A proline set within a helix marks this site on a bacterial DUF4286 family protein, and beside that helix runs the edge of a β-sheet. The binder is a nanobody of 121 residues, numbered sequentially rather than by an antibody scheme. Every structure and binding effect described here is computed, and none is measured.

Target: MLVYSVTASVVKEVAPEWLHWMQRTHIPEVMATGFFTDYTLHRLVQPVVDPERVTFNIHYRCASMGELARYRKEAAPALQQAHQQRYGERVLAFRSILSEL

Starting nanobody: QVQLVESGGGLVQAGGSLRLSCAASGRTSGMLIMGWFRQAPGKEREFVAVVYVEDGSTDYAHSVKGRFTISRDNAKNTVYLQMNSLKPEDTAVYYCAVLKDYGRGRGRYYWGQGTQVTVSS

Structure prediction before any mutation:
């Protein structure tokens, strides 16, 4: 199994609204693409990198690199554009791909 | 845990209609999405239609827009797929799916066993 890891650094003033939108709208839309079997969402407690921002991590589990590549080609652009249009630079995202050992 | 039971599949002539239903029972709290996916022989499972529980909005695959309608009966935890103007390329096993938030920032899909839809020319 692979984990598509998205780490988001969110300006603290919008973090509560962003988290609500993530859980109620955006994460469901990502999951609705059918490429992922489950997700987990965590808030970074330590270290505190920037006291004006809150960091979250979302892990999406995917069966294979082939499936993840299809997601990133076919579905991800529109979903990332929707997120960018709503939040702009108030949210910075780092994406990585992990393999379960 | 949540259990999903599909019904309504079958054999139909091209141009015909079918209505699929999926009843969710058991642990039904925390549902975020109810919907339908399909898998044709030799192909990967693909998105068909979903309803978002939060606001009742819907999304459809491009290939089914205008022909398929998803709806939900909130009182019965049941989702329906009305399939009109069916084509041979709609032939597949149709799976009911539910995305559930089961707490502490976690969610996952649960799947029915699938129902066969066959569209003959």
């Amino acid at each position: 199994m692979l984990v598509y890891s998205v780490t988001a650094s969110v300006v603290k003033e919008v973090a509560p609204e962003w988290l609500h939108w993530m859980q109620r709208t955006h994460i469901p839309e990502v999951m609705a693409t059918g490429f992922f079997t489950d997700y987990t969402l965590h808030r970074l407690v330590q270290p505190v990198v920037d006291p004006e921002r809150v960091t979250f991590n979302i892990h999406y589990r995917c069966a294979s690199m082939g499936e993840l590549a299809r997601y990133r080609k076919e579905a991800a652009p529109a979903l990332q554009q929707a997120h960018q249009q709503r939040y702009g630079e108030r949210v910075l995202a780092f994406r990585s791909i992990l393999s379960e050992l | 845990q949540v259990q999903l039971v599909e019904s309504g599949g079958g054999l139909v002539q091209a141009g015909g209609s079918l209505r699929l239903s999926c009843a969710a029972s058991g642990r039904t709290s925390g549902m975020l999405i109810m919907g339908w996916f399909r898998q044709a022989p030799g192909k990967e499972r693909e998105f068909v239609a979903v309803v978002y529980v939060e606001d009742g909005s819907t999304d459809y695959a491009h290939s089914v827009k205008g022909r398929f309608t998803i709806s939900r009966d909130n009182a019965k935890n049941t989702v329906y797929l009305q399939m009109n103007s069916l084509k041979p390329e709609d032939t597949a096993v149709y799976y009911c799916a539910v995305l559930k938030d089961y707490g502490r920032g976690r969610g996952r899909y649960y799947w029915g066993q699938g129902t066969q839809v066959t569209v003959s020319s």

The proline is target P28. Binder L32, I33, Y52 and L99 gather around it, variously reaching target E29, M31 and A32, while binder E54 lies against target R24. In CDR3, the backbones of G105, G107 and Y109 hydrogen-bond to those of target L41, Y39 and T37, like an added strand. Each variant is made from, and compared with, the working design, the best so far. Swaps always name binder residues.

## Variant 1: V50S/R108L

Computed binding goes down sharply, and the nanobody finds no reliable placement. V50 in CDR2 only grazes target A32, while R108 in CDR3 rests on target D38. Losing a positive charge beside that acid may hurt, but the swaps cannot be judged separately.

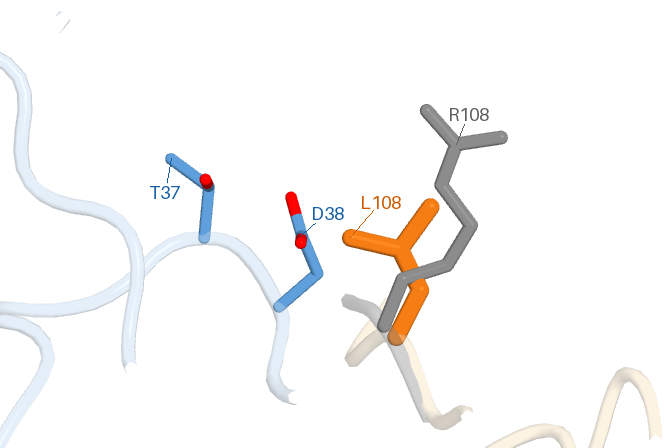
R108L beside target T37 and D38, with the old side chain gray, the new one orange and target residues blue, as in all close-ups. These views use one predicted model apiece and draw its polar contacts as dashes; the text goes by what most predictions agree on, which may be fewer bonds.

## Variant 2: E54D

This variant ranks far lower. The shorter acid forms a salt bridge with target R24 in place of glutamate's packing, and binder Y52 loses target A32. Reaching the arginine may pull CDR2 out of position.

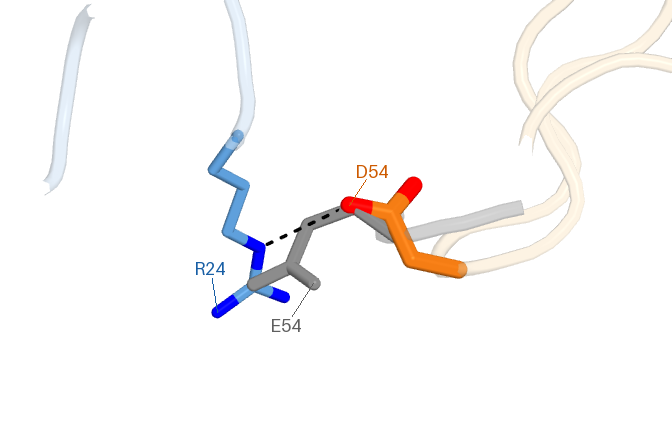
E54D next to target R24.

## Variant 3: Y52T/E54I

The pair is predicted to be damaging. Threonine keeps none of the tyrosine's hold on target P28, E29 and A32, and isoleucine only brushes target R24. Both β-branched side chains seem too short to span the gap from CDR2.

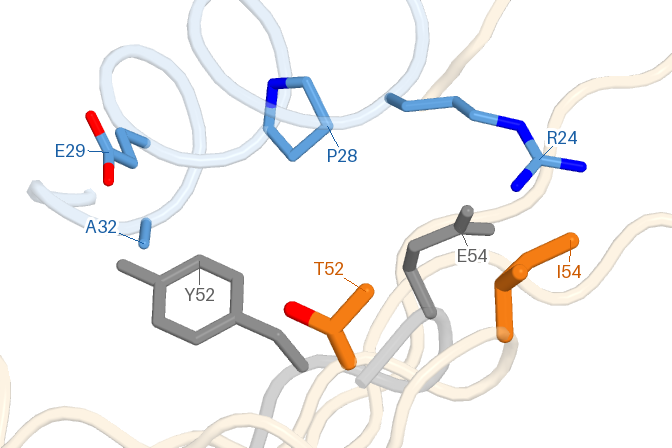
Y52T/E54I with target R24, P28, E29 and A32.

## Variant 4: E54W

Computed binding goes down. Tryptophan keeps the contact with target R24 and spreads onto T25 and P28. The contacts do not explain the loss, but covering more surface is evidently not enough.

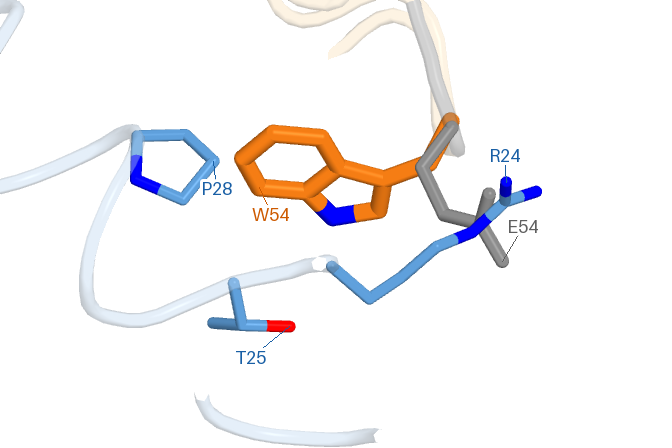
E54W with target R24, T25 and P28.

## Variant 5: G107A

The swap is predicted to be severely damaging, leaving the binding position uncertain. G107 pairs with the backbone of target Y39. Even a methyl group may crowd this spot or disfavor a backbone shape that glycine allows.

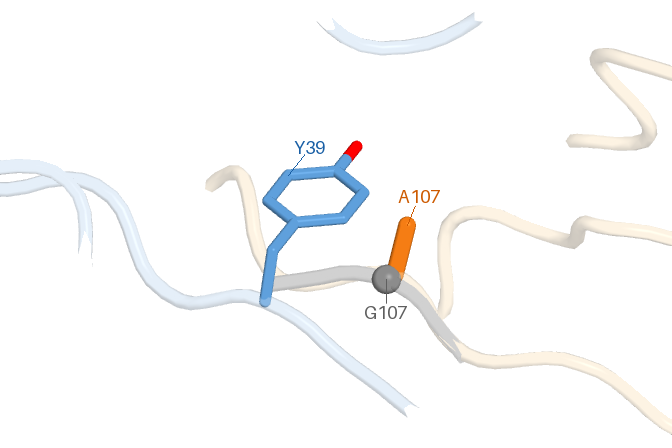
G107A near target Y39, with the variant overlaid on the earlier pose.

## Variant 6: L99F

Phenylalanine ranks far lower and yields no dependable complex. L99 in CDR3 sits against target P28 and M31, a nonpolar patch where a rigid ring may not fit.

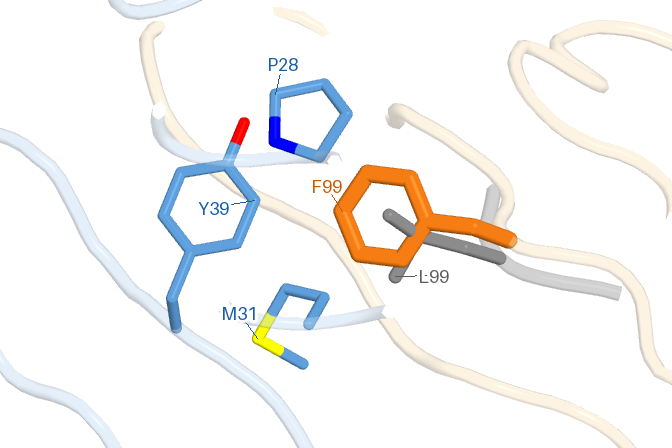
L99F among target P28, M31 and Y39.

## Variant 7: E54W/G105L

Computed binding falls steeply, with no settled pose. The tryptophan facing target R24 costs less by itself, which points to added harm from G105L. A bulky side chain may disrupt the backbone pairing with target L41.

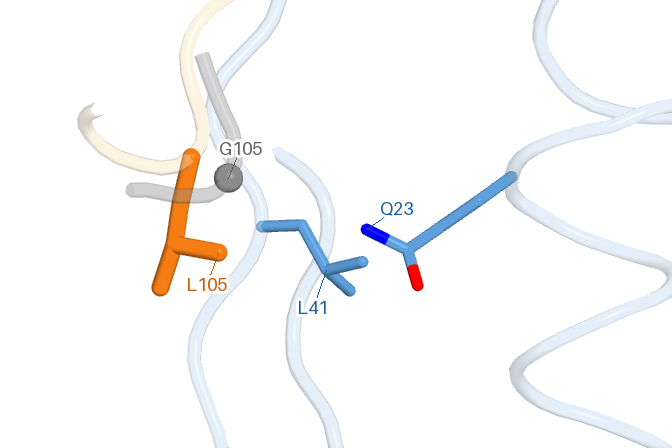
G105L near target Q23 and L41, overlaid on the earlier pose.

## Variant 8: L99M

This too is predicted to be very damaging, and the docking becomes uncertain. Methionine is nonpolar and close to leucine in size, so the patch at target P28 and M31 may need leucine's branched shape.

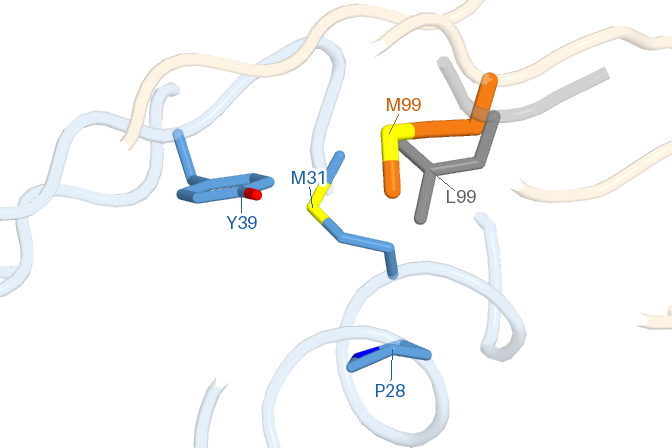
L99M among target P28, M31 and Y39.

## Variant 9: Y52F/G103S

Computed binding goes up, and the working design takes both swaps. F52 covers target P28, E29 and A32 just as tyrosine does, so the hydroxyl appears dispensable. Position 103 in CDR3 makes no lasting target contact before or after. The contacts do not show which swap helps.

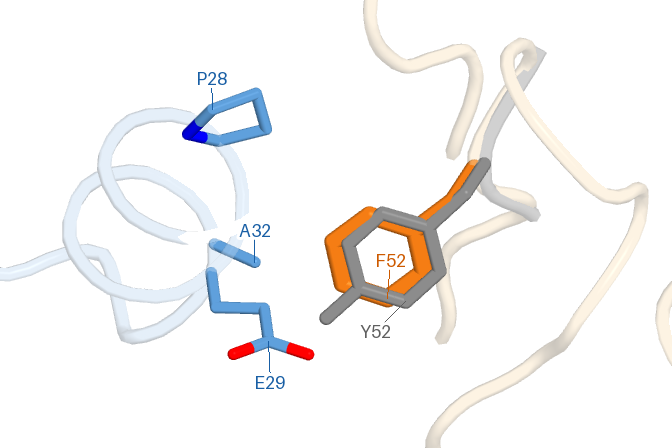
Y52F against target P28, E29 and A32.

## Variant 10: L32V/E54S

The variant ranks far lower. In CDR1, valine gives up leucine's contact with target P28. E54, which in the working design both packs and forms a salt bridge with target R24, becomes a serine that hardly reaches it. Shortening both probably loosens the grip on the helix.

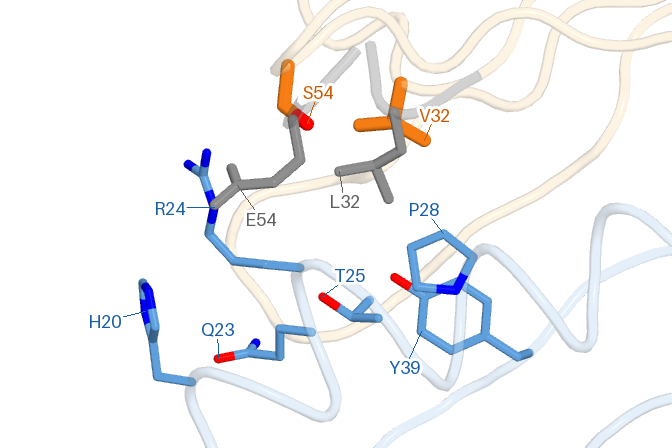
L32V/E54S with nearby target residues including R24, T25 and P28.

## Variant 11: G107L/Y109W

These swaps are predicted to be strongly damaging, and no convincing pose remains. Y109 normally lies on target M31, hydrogen-bonds to its backbone and pairs with target T37. Since even alanine fares badly at 107, leucine could account for the loss, leaving tryptophan's effect unknown.

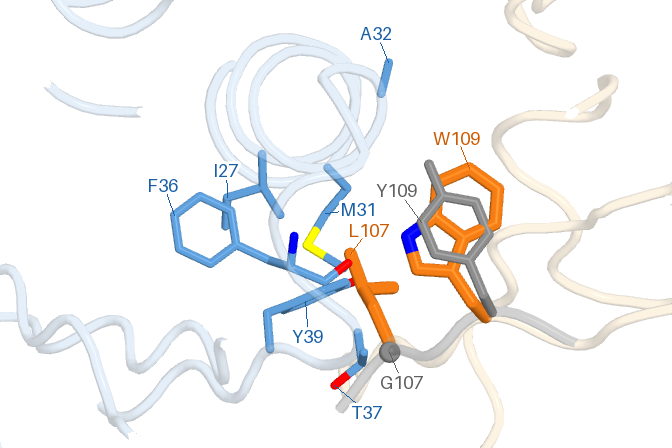
G107L/Y109W near target M31, T37 and Y39, overlaid on the earlier pose.

## Variant 12: I33F/F52L

Computed binding drops a long way. F33 in CDR1 adds target M31 to isoleucine's contacts with P28 and A32, and framework E44 gains a salt bridge to target R70. L52, however, leaves target P28, E29 and A32 and only skims R24. The missing ring at 52 is the likelier cause.

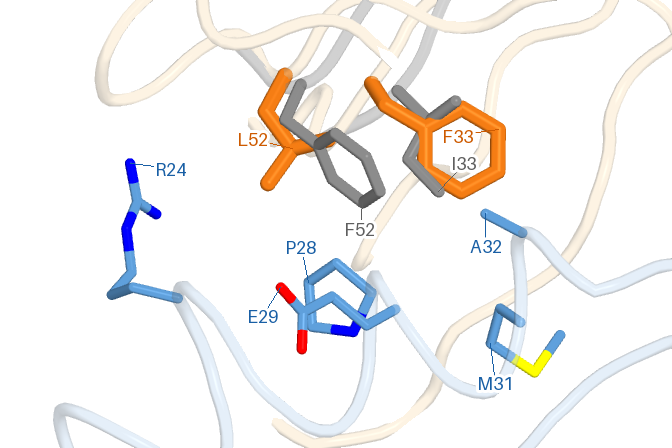
I33F/F52L with target R24, P28, E29, M31 and A32.

## Variant 13: Y109V

Valine is predicted to be tolerated, ranking about level, and the working design stays as it is. The backbone bond to target T37 survives, while tyrosine's contacts with target M31 go. Binder L32 loses target P28 and F52 loses A32, but framework F37 gains target T33 and E44 engages R70. These shifts may cancel out.

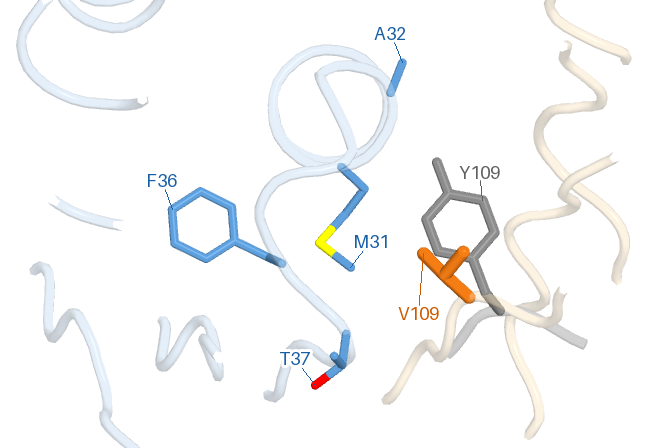
Y109V near target M31, A32, F36 and T37.

## Variant 14: G107R/Y109P

This pair ranks far lower, and the nanobody docks differently. In that pose, R107 keeps the backbone bond to target Y39, packs against it and hydrogen-bonds to target Q23. P109 touches target M31 but loses the pairing with T37, plausibly because proline has no backbone NH.

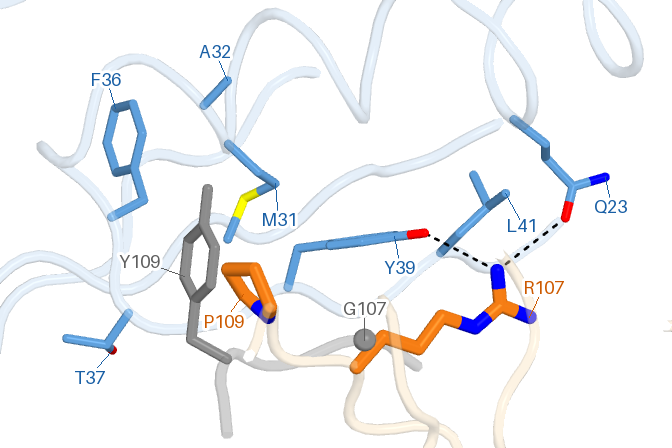
G107R/Y109P with target residues including Q23, M31, T37 and Y39.

## Variant 15: L99Y/R106F

Computed binding goes down heavily, and the complex is poorly defined. L99 now nestles against target P28, M31 and Y39, while R106 lies on target T40. Another ring at 99 fits the earlier losses there, though R106F may contribute.

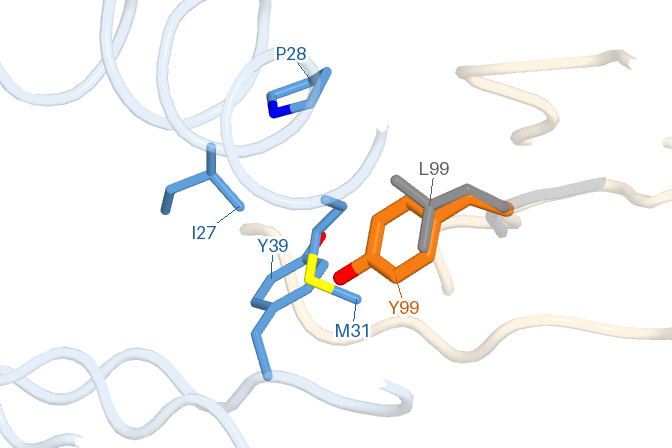
L99Y near target I27, P28, M31 and Y39, overlaid on the earlier pose.

## Variant 16: G107T/R108Y

The combination is predicted to be highly damaging, with no trustworthy placement. It adds a branched side chain opposite target Y39 and removes the positive charge beside target D38. Either could unsettle the CDR3 strand.

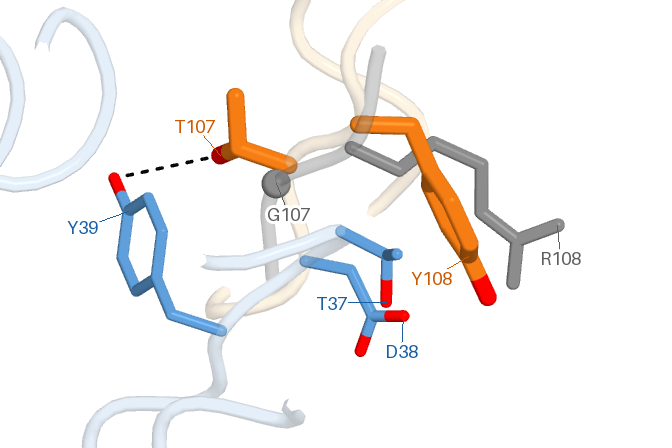
G107T/R108Y along target T37, D38 and Y39.

## Variant 17: E54R/Y109V

The pair is predicted to be advantageous and becomes the working design. V109 again keeps the bond to target T37 and lets go of M31, while binder F37 gains target T33 and V50 settles on A32. R54 packs against target R24, replacing a salt bridge with neighboring like charges. Because Y109V alone is neutral, the gain seems to need E54R. Arginines can stack, which may offset their repulsion.

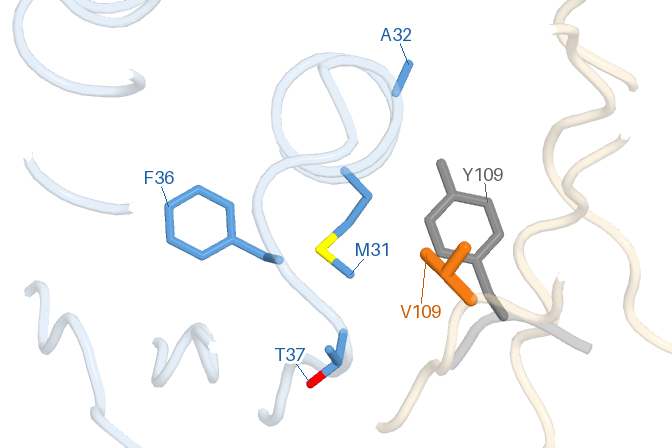
Y109V beside target M31, A32, F36 and T37.

## Variant 18: I33F

This variant ranks higher and is carried forward. Isoleucine at this stage touches only target A32, whereas phenylalanine also reaches M31, perhaps filling space vacated by binder Y109. The result supports suspecting F52L in variant 12, although the background differs.

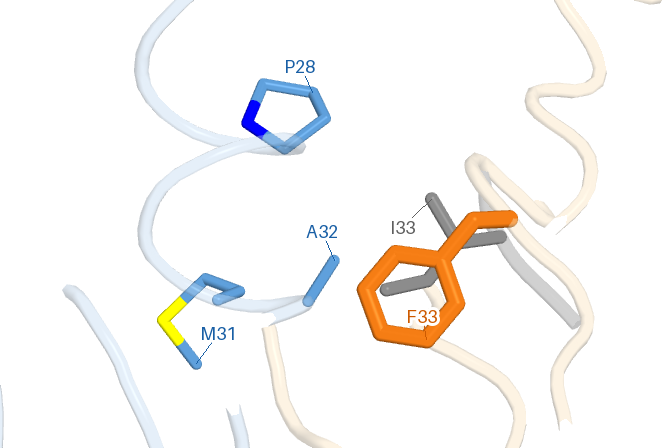
I33F with target P28, M31 and A32.

## The resulting design

The best design overall is variant 18, carrying I33F/Y52F/E54R/G103S/Y109V. It ranks far above the start, and its predicted interface is confident. Here binder R54 also hydrogen-bonds to target T25, and R108 forms a salt bridge with target D38.

Final nanobody: QVQLVESGGGLVQAGGSLRLSCAASGRTSGMLFMGWFRQAPGKEREFVAVVFVRDGSTDYAHSVKGRFTISRDNAKNTVYLQMNSLKPEDTAVYYCAVLKDYSRGRGRVYWGQGTQVTVSS

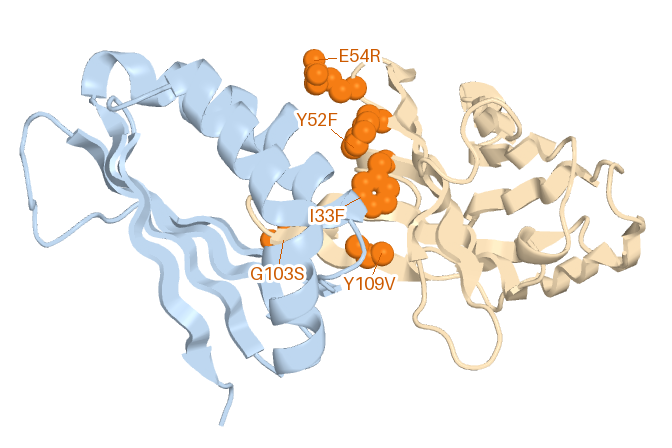
The whole final complex, with the target pale blue, the binder pale orange and side chains that differ from the start as orange spheres.

## What the target wants

The predictions favor a well-fitted nonpolar cover over target P28, M31 and A32. The binder supplies leucine at 99, an aromatic ring at 52 and phenylalanine at 33, with L32 and V50 alongside. At 54, facing target R24, they favor arginine, tested alongside V109, over aspartate or tryptophan. Charge pairing alone is a poor guide there.

Along the target strand from T37 to L41, they favor intact backbone pairing, with glycine at binder 107 and probably 105. Position 109 can be as small as valine, which keeps its backbone bond. R106 and R108 are reasonable to keep, though neither is changed in isolation.

The changes to avoid, by these predictions, are adding side chains at those glycines, replacing L99 and, on evidence from paired swaps only, shrinking 32 or 52 or putting proline at 109.